# Designing a minibinder against YafP

The target is the putative N-acetyltransferase YafP from Gammaproteobacteria.

Target sequence: MTTATEITIRKYRIKDLSPVVRLFTDSVHELTAAAYDETQRYAWASRTPNLDTWQDRLASLETLVAEDGNALAGFISYEPSGAIDLVFTGPNYARQGIASALYQEAEQQLQQKGVKELQTEASVIARPFFEKHGFEVIEEQQVTMKGTQFLRFKMHKTLQGS

Starting binder: SSYQEELYNFIFSGGNFSERFREAMRRLLEFERKIFENGGDLSDEEVEELKAVMEEVAELAGEERDELSEAKRNAILQLLPDFVWWLNVSD

Predicted complex (target, then binder):
Amino acid sequence: MTTATEITIRKYRIKDLSPVVRLFTDSVHELTAAAYDETQRYAWASRTPNLDTWQDRLASLETLVAEDGNALAGFISYEPSGAIDLVFTGPNYARQGIASALYQEAEQQLQQKGVKELQTEASVIARPFFEKHGFEVIEEQQVTMKGTQFLRFKMHKTLQGS
Amino acid sequence: SSYQEELYNFIFSGGNFSERFREAMRRLLEFERKIFENGGDLSDEEVEELKAVMEEVAELAGEERDELSEAKRNAILQLLPDFVWWLNVSD
Repeated sequence: MTTATEITIRKYRIKDLSPVVRLFTDSVHELTAAAYDETQRYAWASRTPNLDTWQDRLASLETLVAEDGNALAGFISYEPSGAIDLVFTGPNYARQGIASALYQEAEQQLQQKGVKELQTEASVIARPFFEKHGFEVIEEQQVTMKGTQFLRFKMHKTLQGS
Repeated sequence: SSYQEELYNFIFSGGNFSERFREAMRRLLEFERKIFENGGDLSDEEVEELKAVMEEVAELAGEERDELSEAKRNAILQLLPDFVWWLNVSD
């Protein structure tokens, strides 16, 4: 496990696309490799996007990356309007406060642009992270996929800074 | 009731699953509840325990593949990416 020595947060550039995608997919692959072959991992992790899909997703978003020297440690993506899309850290940088630092920078930048409210959709597991940062649940949603319902939470935070 | 409750009932009442798989799933669902109830905090020992349970669930879900419909298998394994996210993102 890598310990971060100095974390800097900066805007995403197109050359970061491949490292961002790899950071996301490596976490899924580490846990599923023993149970599934590559075809099954692709089918099971149908939300593991290829580079073109990721490029399209990120083209309409603002994204910040966290670096430890030259290594990508994490990223956060969000709409300019204040909808938080994704926040991730690499498996080698887990549990070092990097996701919180990324979120706090994104909030600060959105607040500086005059955004008054933030939103996100969180899983049961992600909900405590957003609650720690002041989000509240405003709607519980059932999302059906392949005949099974999944629980998601629409969450909201009012920014202070008038 | 939550999807967690529906999944719990399927595994423990409706399916023909091994006791080892049922126990692994019970432990994983208890970690989900603990994370939710504790504001996302686990001790370092609990984190290591969670990782071991996640690996066991993944292995046993692969062994139970023929007993599961595709939809139910996907529902059971949806939890693993959420825990991976939590392990990487949480402080």

All structures here, and the effect of each sequence change, are inferred from computer modelling rather than measured.

## The end of binder helix 4

V84F, compared with the starting sequence, is predicted to preserve affinity for the target. Val84, in binder helix 4, rests against the target's Ser27 and Leu31. Phenylalanine keeps Leu31 and reaches Trp44 but gives up Ser27, as does the binder's Asn88, which loses its hydrogen bond there. The binder's Val89 meanwhile picks up the target's Val87. These gains and losses seem to cancel, and valine stays.

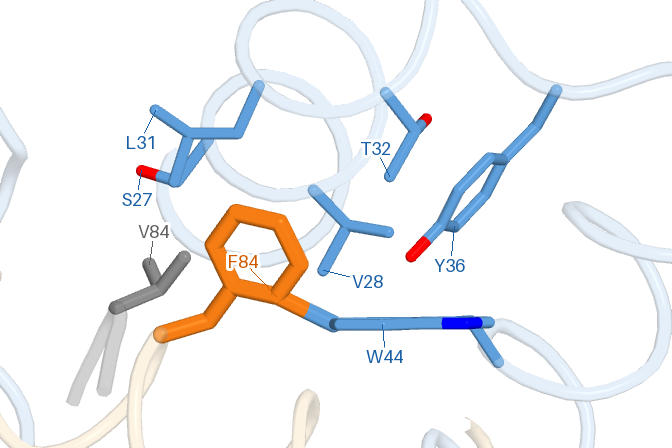
V84F beside target Ser27, Val28, Leu31, Thr32, Tyr36 and Trp44, with the old side chain in gray, the new one in orange and target residues in blue. Here and below, any dashes link polar atoms that lie close in one sampled model; only those that persist from model to model count as bonds in the text.

V89T is expected to improve binding greatly. Val89, at the end of helix 4, touches the target's Phe88, Ala99 and Phe129. Threonine keeps Phe88, trades the other two for Val87, and hydrogen-bonds to the backbone of the target's own Thr89. The binder's Asn88 also settles against target Gly90. Threonine is nearly the shape of valine, with a hydroxyl replacing a methyl, so the likely advantage is that it satisfies a polar group on the target's strand without adding bulk. This mutant becomes the parent sequence.

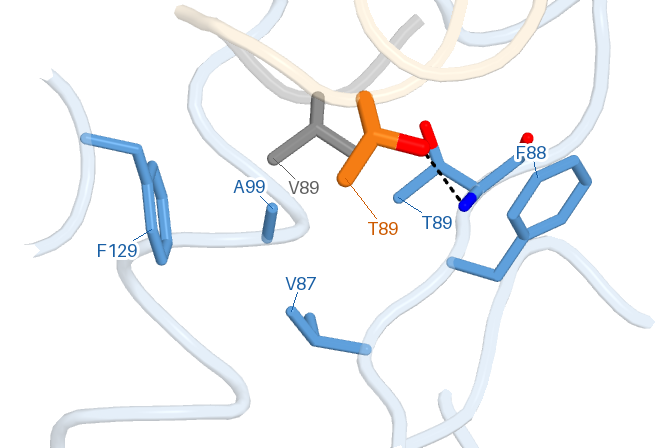
V89T with target Val87, Phe88, Thr89, Ala99 and Phe129.

## The Val124–Ile125 patch and its surroundings

The E32I mutant should bind the target about as well as the parent sequence does. Glu32, in binder helix 2, lies against the target's Val124, presumably using the nonpolar stem of its side chain. Isoleucine contacts the neighbouring Ile125 instead, and the binder's Thr89 gains some packing with its namesake on the target. Swapping one hydrophobic neighbour for another apparently earns little, so Glu32 is retained.

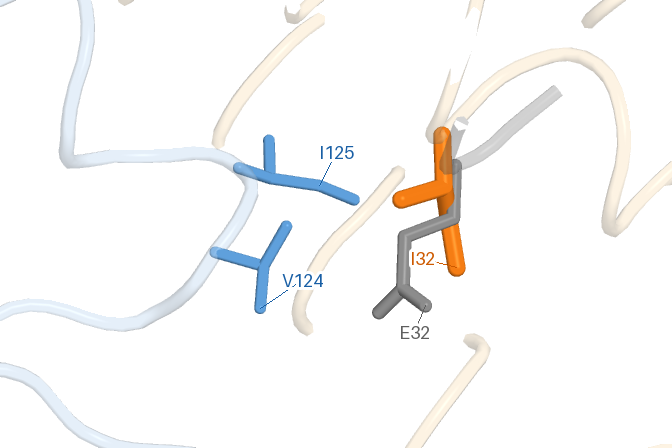
E32I next to target Val124 and Ile125.

Between the parent sequence and the N74M+W85F mutant, the better predicted binder is the parent, by a wide margin. Both positions are in helix 4. Asn74 touches the target's Lys146, while Trp85 nestles among Phe88, Ala126 and Phe129 and hydrogen-bonds to the backbone of Val87. The mutant cannot be placed reliably on the target, so its contacts are unknown. Phenylalanine is smaller than tryptophan and lacks the indole NH, which makes W85F the natural suspect, although N74M may contribute.

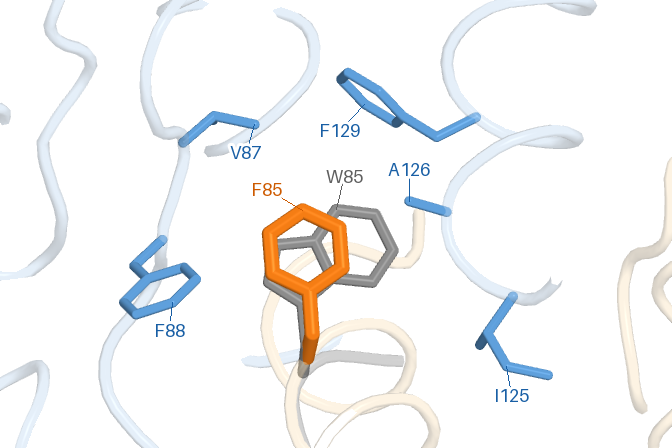
W85F among target Val87, Phe88, Ile125, Ala126 and Phe129.

E32H+L80F, relative to the parent sequence, is predicted to reduce affinity sharply. Histidine at 32 moves from the target's Val124 to Ile125. In helix 4, Leu80 has no consistent partner in the parent, whereas phenylalanine meets target Thr32. The binder's Asp91 gains a salt bridge to Lys132, but its Phe36, Ala75 and Pro81 lose their respective contacts with target Arg127, Thr148 and Trp44. Such scattered losses suggest that one or both new rings shift the binder on the surface. Neither is kept.

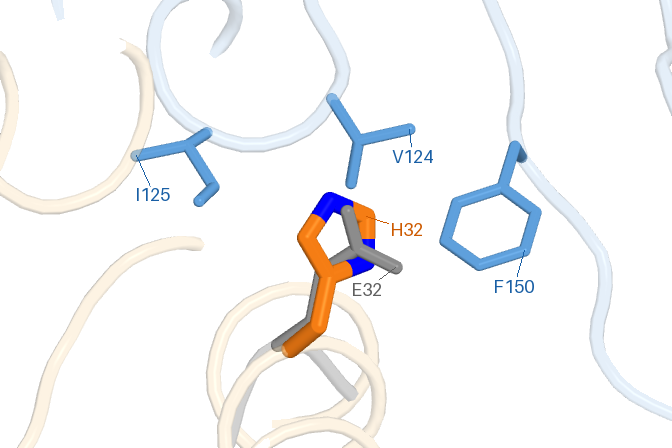
E32H near target Val124, Ile125 and Phe150.

D41S+F83N+D91Y is expected to weaken binding severely. In the parent sequence, the loop residue Asp41 forms a salt bridge with the target's Lys132, Phe83 in helix 4 covers Ile125, and the C-terminal Asp91 touches Gly97 and hydrogen-bonds to Ser100. The model finds no convincing complex for the mutant. Serine removes a charge, asparagine puts a polar group where a ring met a hydrophobic surface, and tyrosine replaces a small acid with a large ring. Any of these could be costly, and the parent stands.

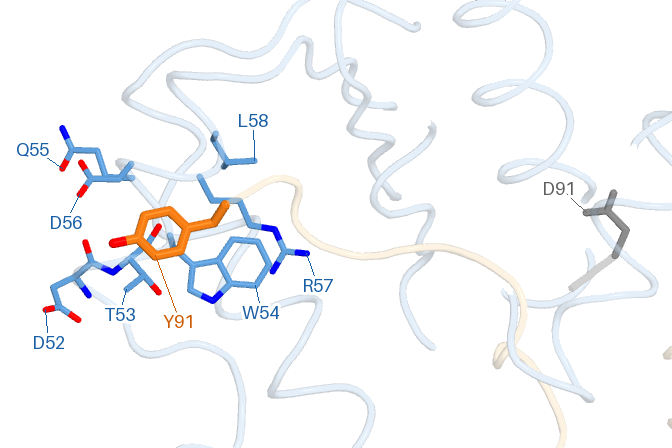
D91Y, with the mutant laid onto the parent's pose and target residues Asp52 through Leu58 drawn.

The E32D mutant should bind the target far less avidly than the parent sequence. Where glutamate lies against the target's Val124, aspartate only grazes Val124 and Ile125, and a new contact between the binder's Asp82 and Ile125 does not make up for it. The charge is unchanged and just one methylene is gone. Position 32 therefore seems to need enough nonpolar side chain to lie on this patch, which glutamate and isoleucine both supply and aspartate does not.

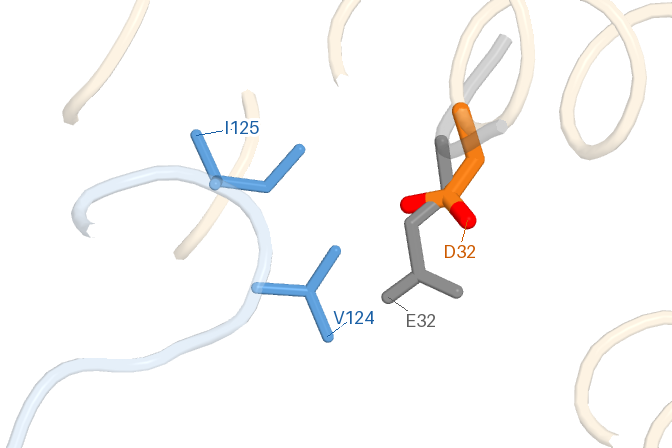
E32D alongside target Val124 and Ile125.

Of the parent sequence and the E32Q+W85L mutant, the parent is predicted to be much the better binder. No dependable pose emerges for the mutant. Glutamine has the reach that glutamate uses to meet the target's Val124, so it looks the milder substitution. Leucine cannot reproduce the hydrogen bond from Trp85 to the target's Val87 backbone, and offers much less surface to Phe88, Ala126 and Phe129. Both replacements of Trp85 thus accompany the loss of a well-defined complex, which points to the tryptophan, though neither was made alone.

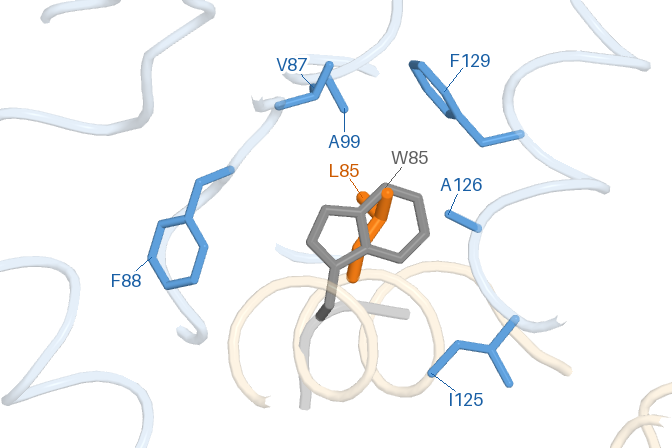
W85L with target Val87, Phe88, Ala99, Ile125, Ala126 and Phe129.

## Around the binder's C-terminus

D41E+T89K, compared with the parent sequence, is predicted to lower affinity drastically. Again the binder's position on the target is too uncertain to read new contacts. Glutamate keeps the charge with which Asp41 pairs with the target's Lys132, though at a longer reach. Lysine puts a long, charged chain where the compact Thr89 fits against the target's Val87 and Phe88 and bonds to the strand backbone. I suspect the lysine more, but the pair cannot be separated, and both are dropped.

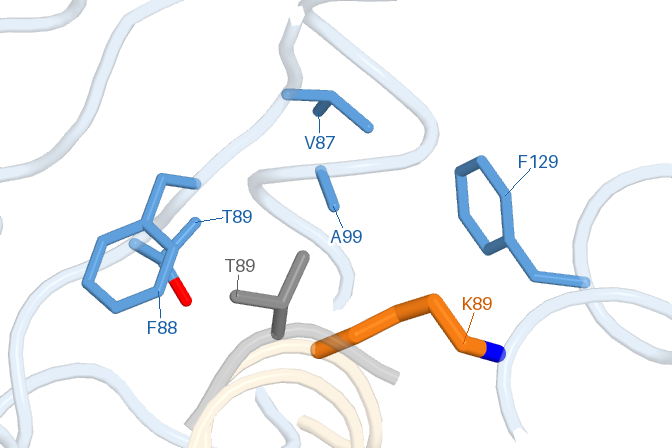
T89K, with the mutant laid onto the parent's pose, beside target Val87, Phe88, Thr89, Ala99 and Phe129.

S90Q is expected to weaken binding considerably. Ser90, in the binder's short tail, only brushes the target's Arg95. Glutamine packs against that arginine, and the two residues form a backbone-to-backbone hydrogen bond. The contacts look richer and so do not explain the result. Serine stays.

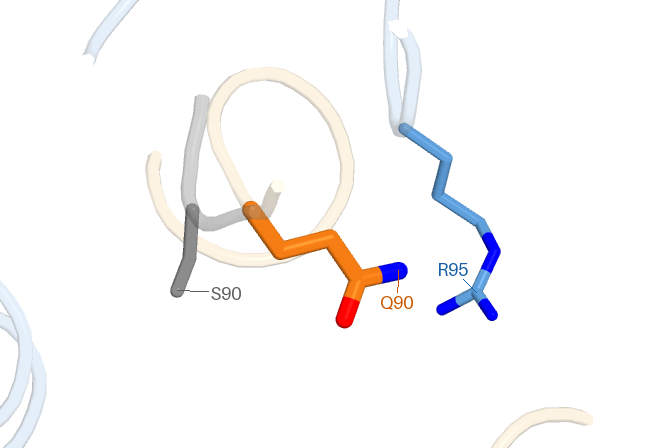
S90Q next to target Arg95.

## Binder helices 1 and 2

The E6R+E32M mutant should bind the target more avidly than the parent sequence. In helix 1, Glu6 has no regular partner, and arginine makes only glancing contact with the target's Gln142 and Gln149. Nearby, the binder's Tyr3 gains a hydrogen bond to the backbone of target Leu151. Methionine at 32 spans both Val124 and Ile125, where glutamate, isoleucine and histidine each packed against only one. A long, flexible, nonpolar chain plausibly suits this patch, but the gain belongs to the pair, and both substitutions enter the parent sequence.

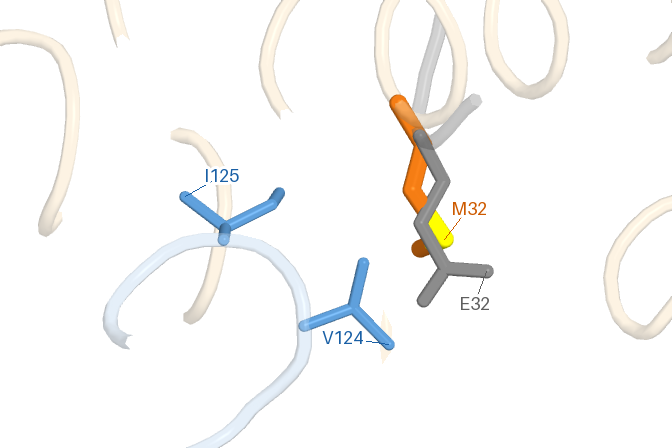
E32M against target Val124 and Ile125.

## The flank facing Leu31, Tyr36 and Trp44

Between the parent sequence and the G62F mutant, neither is predicted to be the better binder. Gly62, in binder helix 3, makes no lasting contact, while phenylalanine reaches the target's Tyr36. There is evidently room for a ring, but this contact may be too peripheral to matter. Glycine is retained.

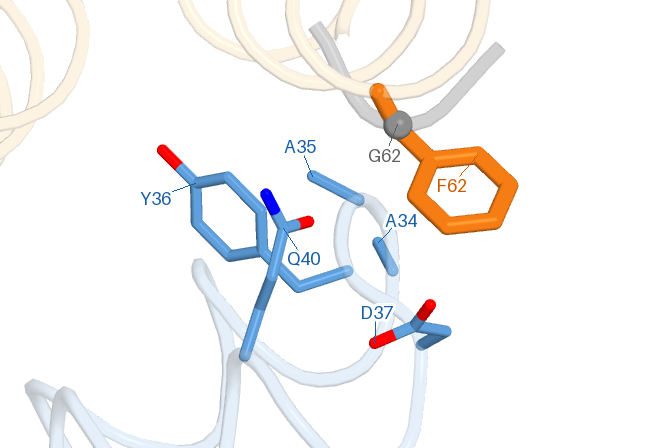
G62F near target Ala34, Ala35, Tyr36, Asp37 and Gln40.

L77R, set against the parent sequence, is predicted to leave affinity about unchanged. Leu77 in helix 4 leans on the target's Trp44, and so does arginine, whose aliphatic stem and flat guanidinium group can both lie against an aromatic ring. Further along, the binder's Thr89 adds packing with target Thr89. The site appears to tolerate a charge so long as Trp44 is still contacted, and the parent keeps its leucine.

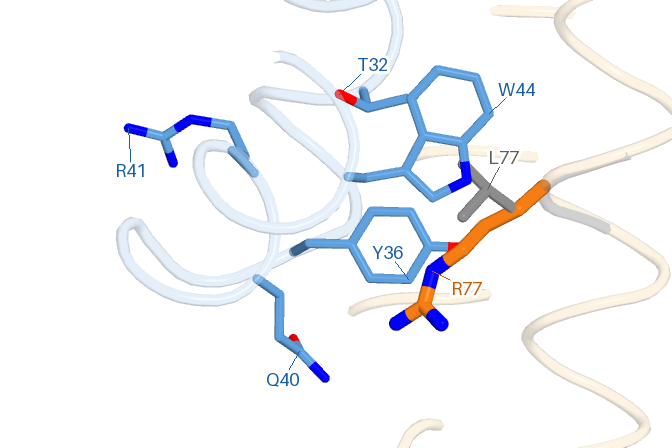
L77R with target Thr32, Tyr36, Gln40, Arg41 and Trp44.

R65Y+A71S+P81I is expected to weaken binding. In helix 3, Arg65 skims the target's Gln40, and tyrosine does little more with Gln40 and Ala43. In helix 4, serine loosens the contact Ala71 had with target Gly147, while isoleucine meets Val28 just as Pro81 did. Elsewhere, the binder's Asp44 gains a salt bridge to Arg95, its Arg73 reaches Trp44, and its Asn88 touches Phe88. Against that, the binder's Tyr3 and Asp91 lose hydrogen bonds to the target backbone at Leu151 and Gly97, and its Thr89 leaves Phe88. The losses seem to outweigh the gains, with no single substitution clearly responsible, and none is kept.

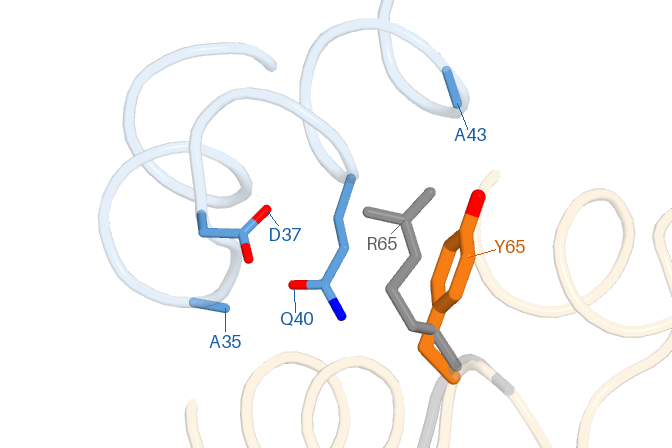
R65Y near target Ala35, Asp37, Gln40 and Ala43.

## Polar side chains on helices 3 and 4

The E55Q+D82E+N88Q mutant should bind the target more avidly than the parent sequence. In helix 3, Glu55 hardly meets the target's Leu31, whereas neutral glutamine packs against it. In helix 4, Asp82 makes only marginal contact with target Ser123, Ile125 and Arg152, and the longer glutamate forms a salt bridge with Arg152. Gln88 keeps the contacts Asn88 had with target Gly90 and Pro91, and adds hydrogen bonds to Ser27 and Thr89, the latter involving both partners' backbones. The binder's Asp91 also comes to rest on Arg95. One less charge beside a leucine and two longer polar side chains could all help, but their shares are unknown. All three are carried forward.

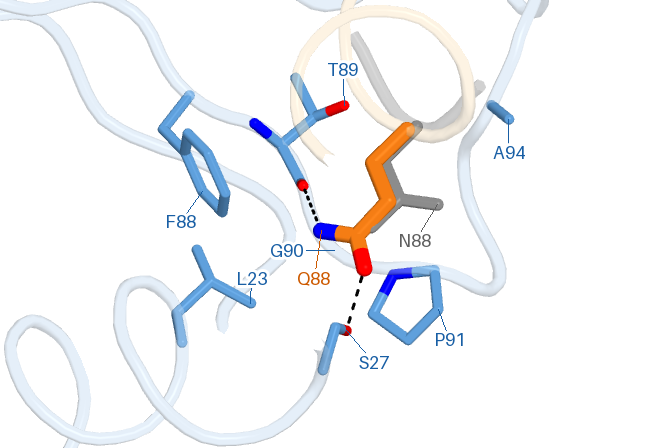
N88Q with target Leu23, Ser27, Phe88, Thr89, Gly90, Pro91 and Ala94.

## The final complex

The best design of the run combines E6R+E32M+E55Q+D82E+N88Q+V89T. It is predicted to bind far better than the starting sequence, with a confidently modelled interface.

Final binder: SSYQERLYNFIFSGGNFSERFREAMRRLLEFMRKIFENGGDLSDEEVEELKAVMQEVAELAGEERDELSEAKRNAILQLLPEFVWWLQTSD

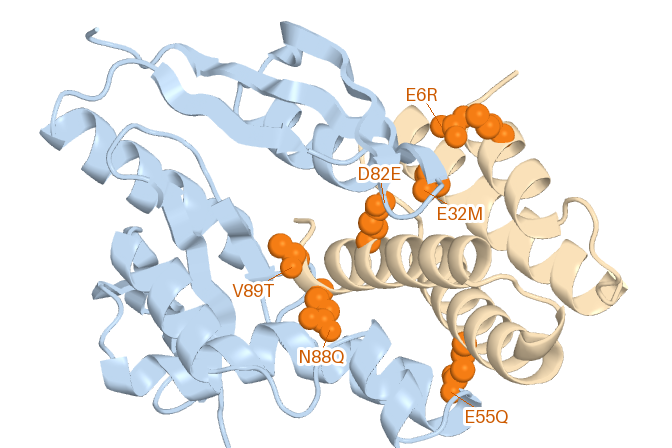
The whole final complex, with the target in pale blue, the binder in pale orange and side chains that differ from the start as orange spheres.

## What YafP wants from a binder

The predictions favor an interface carried by binder helix 4. Trp85 supplies a large ring for the target's Phe88, Ile125, Ala126 and Phe129, plus a hydrogen bond to the Val87 backbone. Position 89 does best with threonine, small and able to bond to the adjoining strand, and this is the clearest gain from a single substitution. Glutamine at 88 and glutamate at 82, introduced together with Gln55, reach their polar partners on the target: Ser27 and Thr89 for the first, Arg152 for the second.

The target's Val124–Ile125 patch appears to want nonpolar cover, provided by the binder's Met32, Phe36, Phe83 and Trp86. On one side, binder Tyr3 and Arg6 bond to the target backbone at Leu151 and Gln149. On the other, binder positions 62, 77 and 84 accept larger side chains without predicted benefit.

The predictions argue against aspartate at 32 and glutamine at 90. Less certainly, since these came in combinations, they disfavor shrinking Trp85, lysine at 89, rings at 32 and 80, and replacing Asp41, Phe83 and Asp91 together. Throughout, they favor side chains matched in length and polarity to their partners over ones that merely add contacts.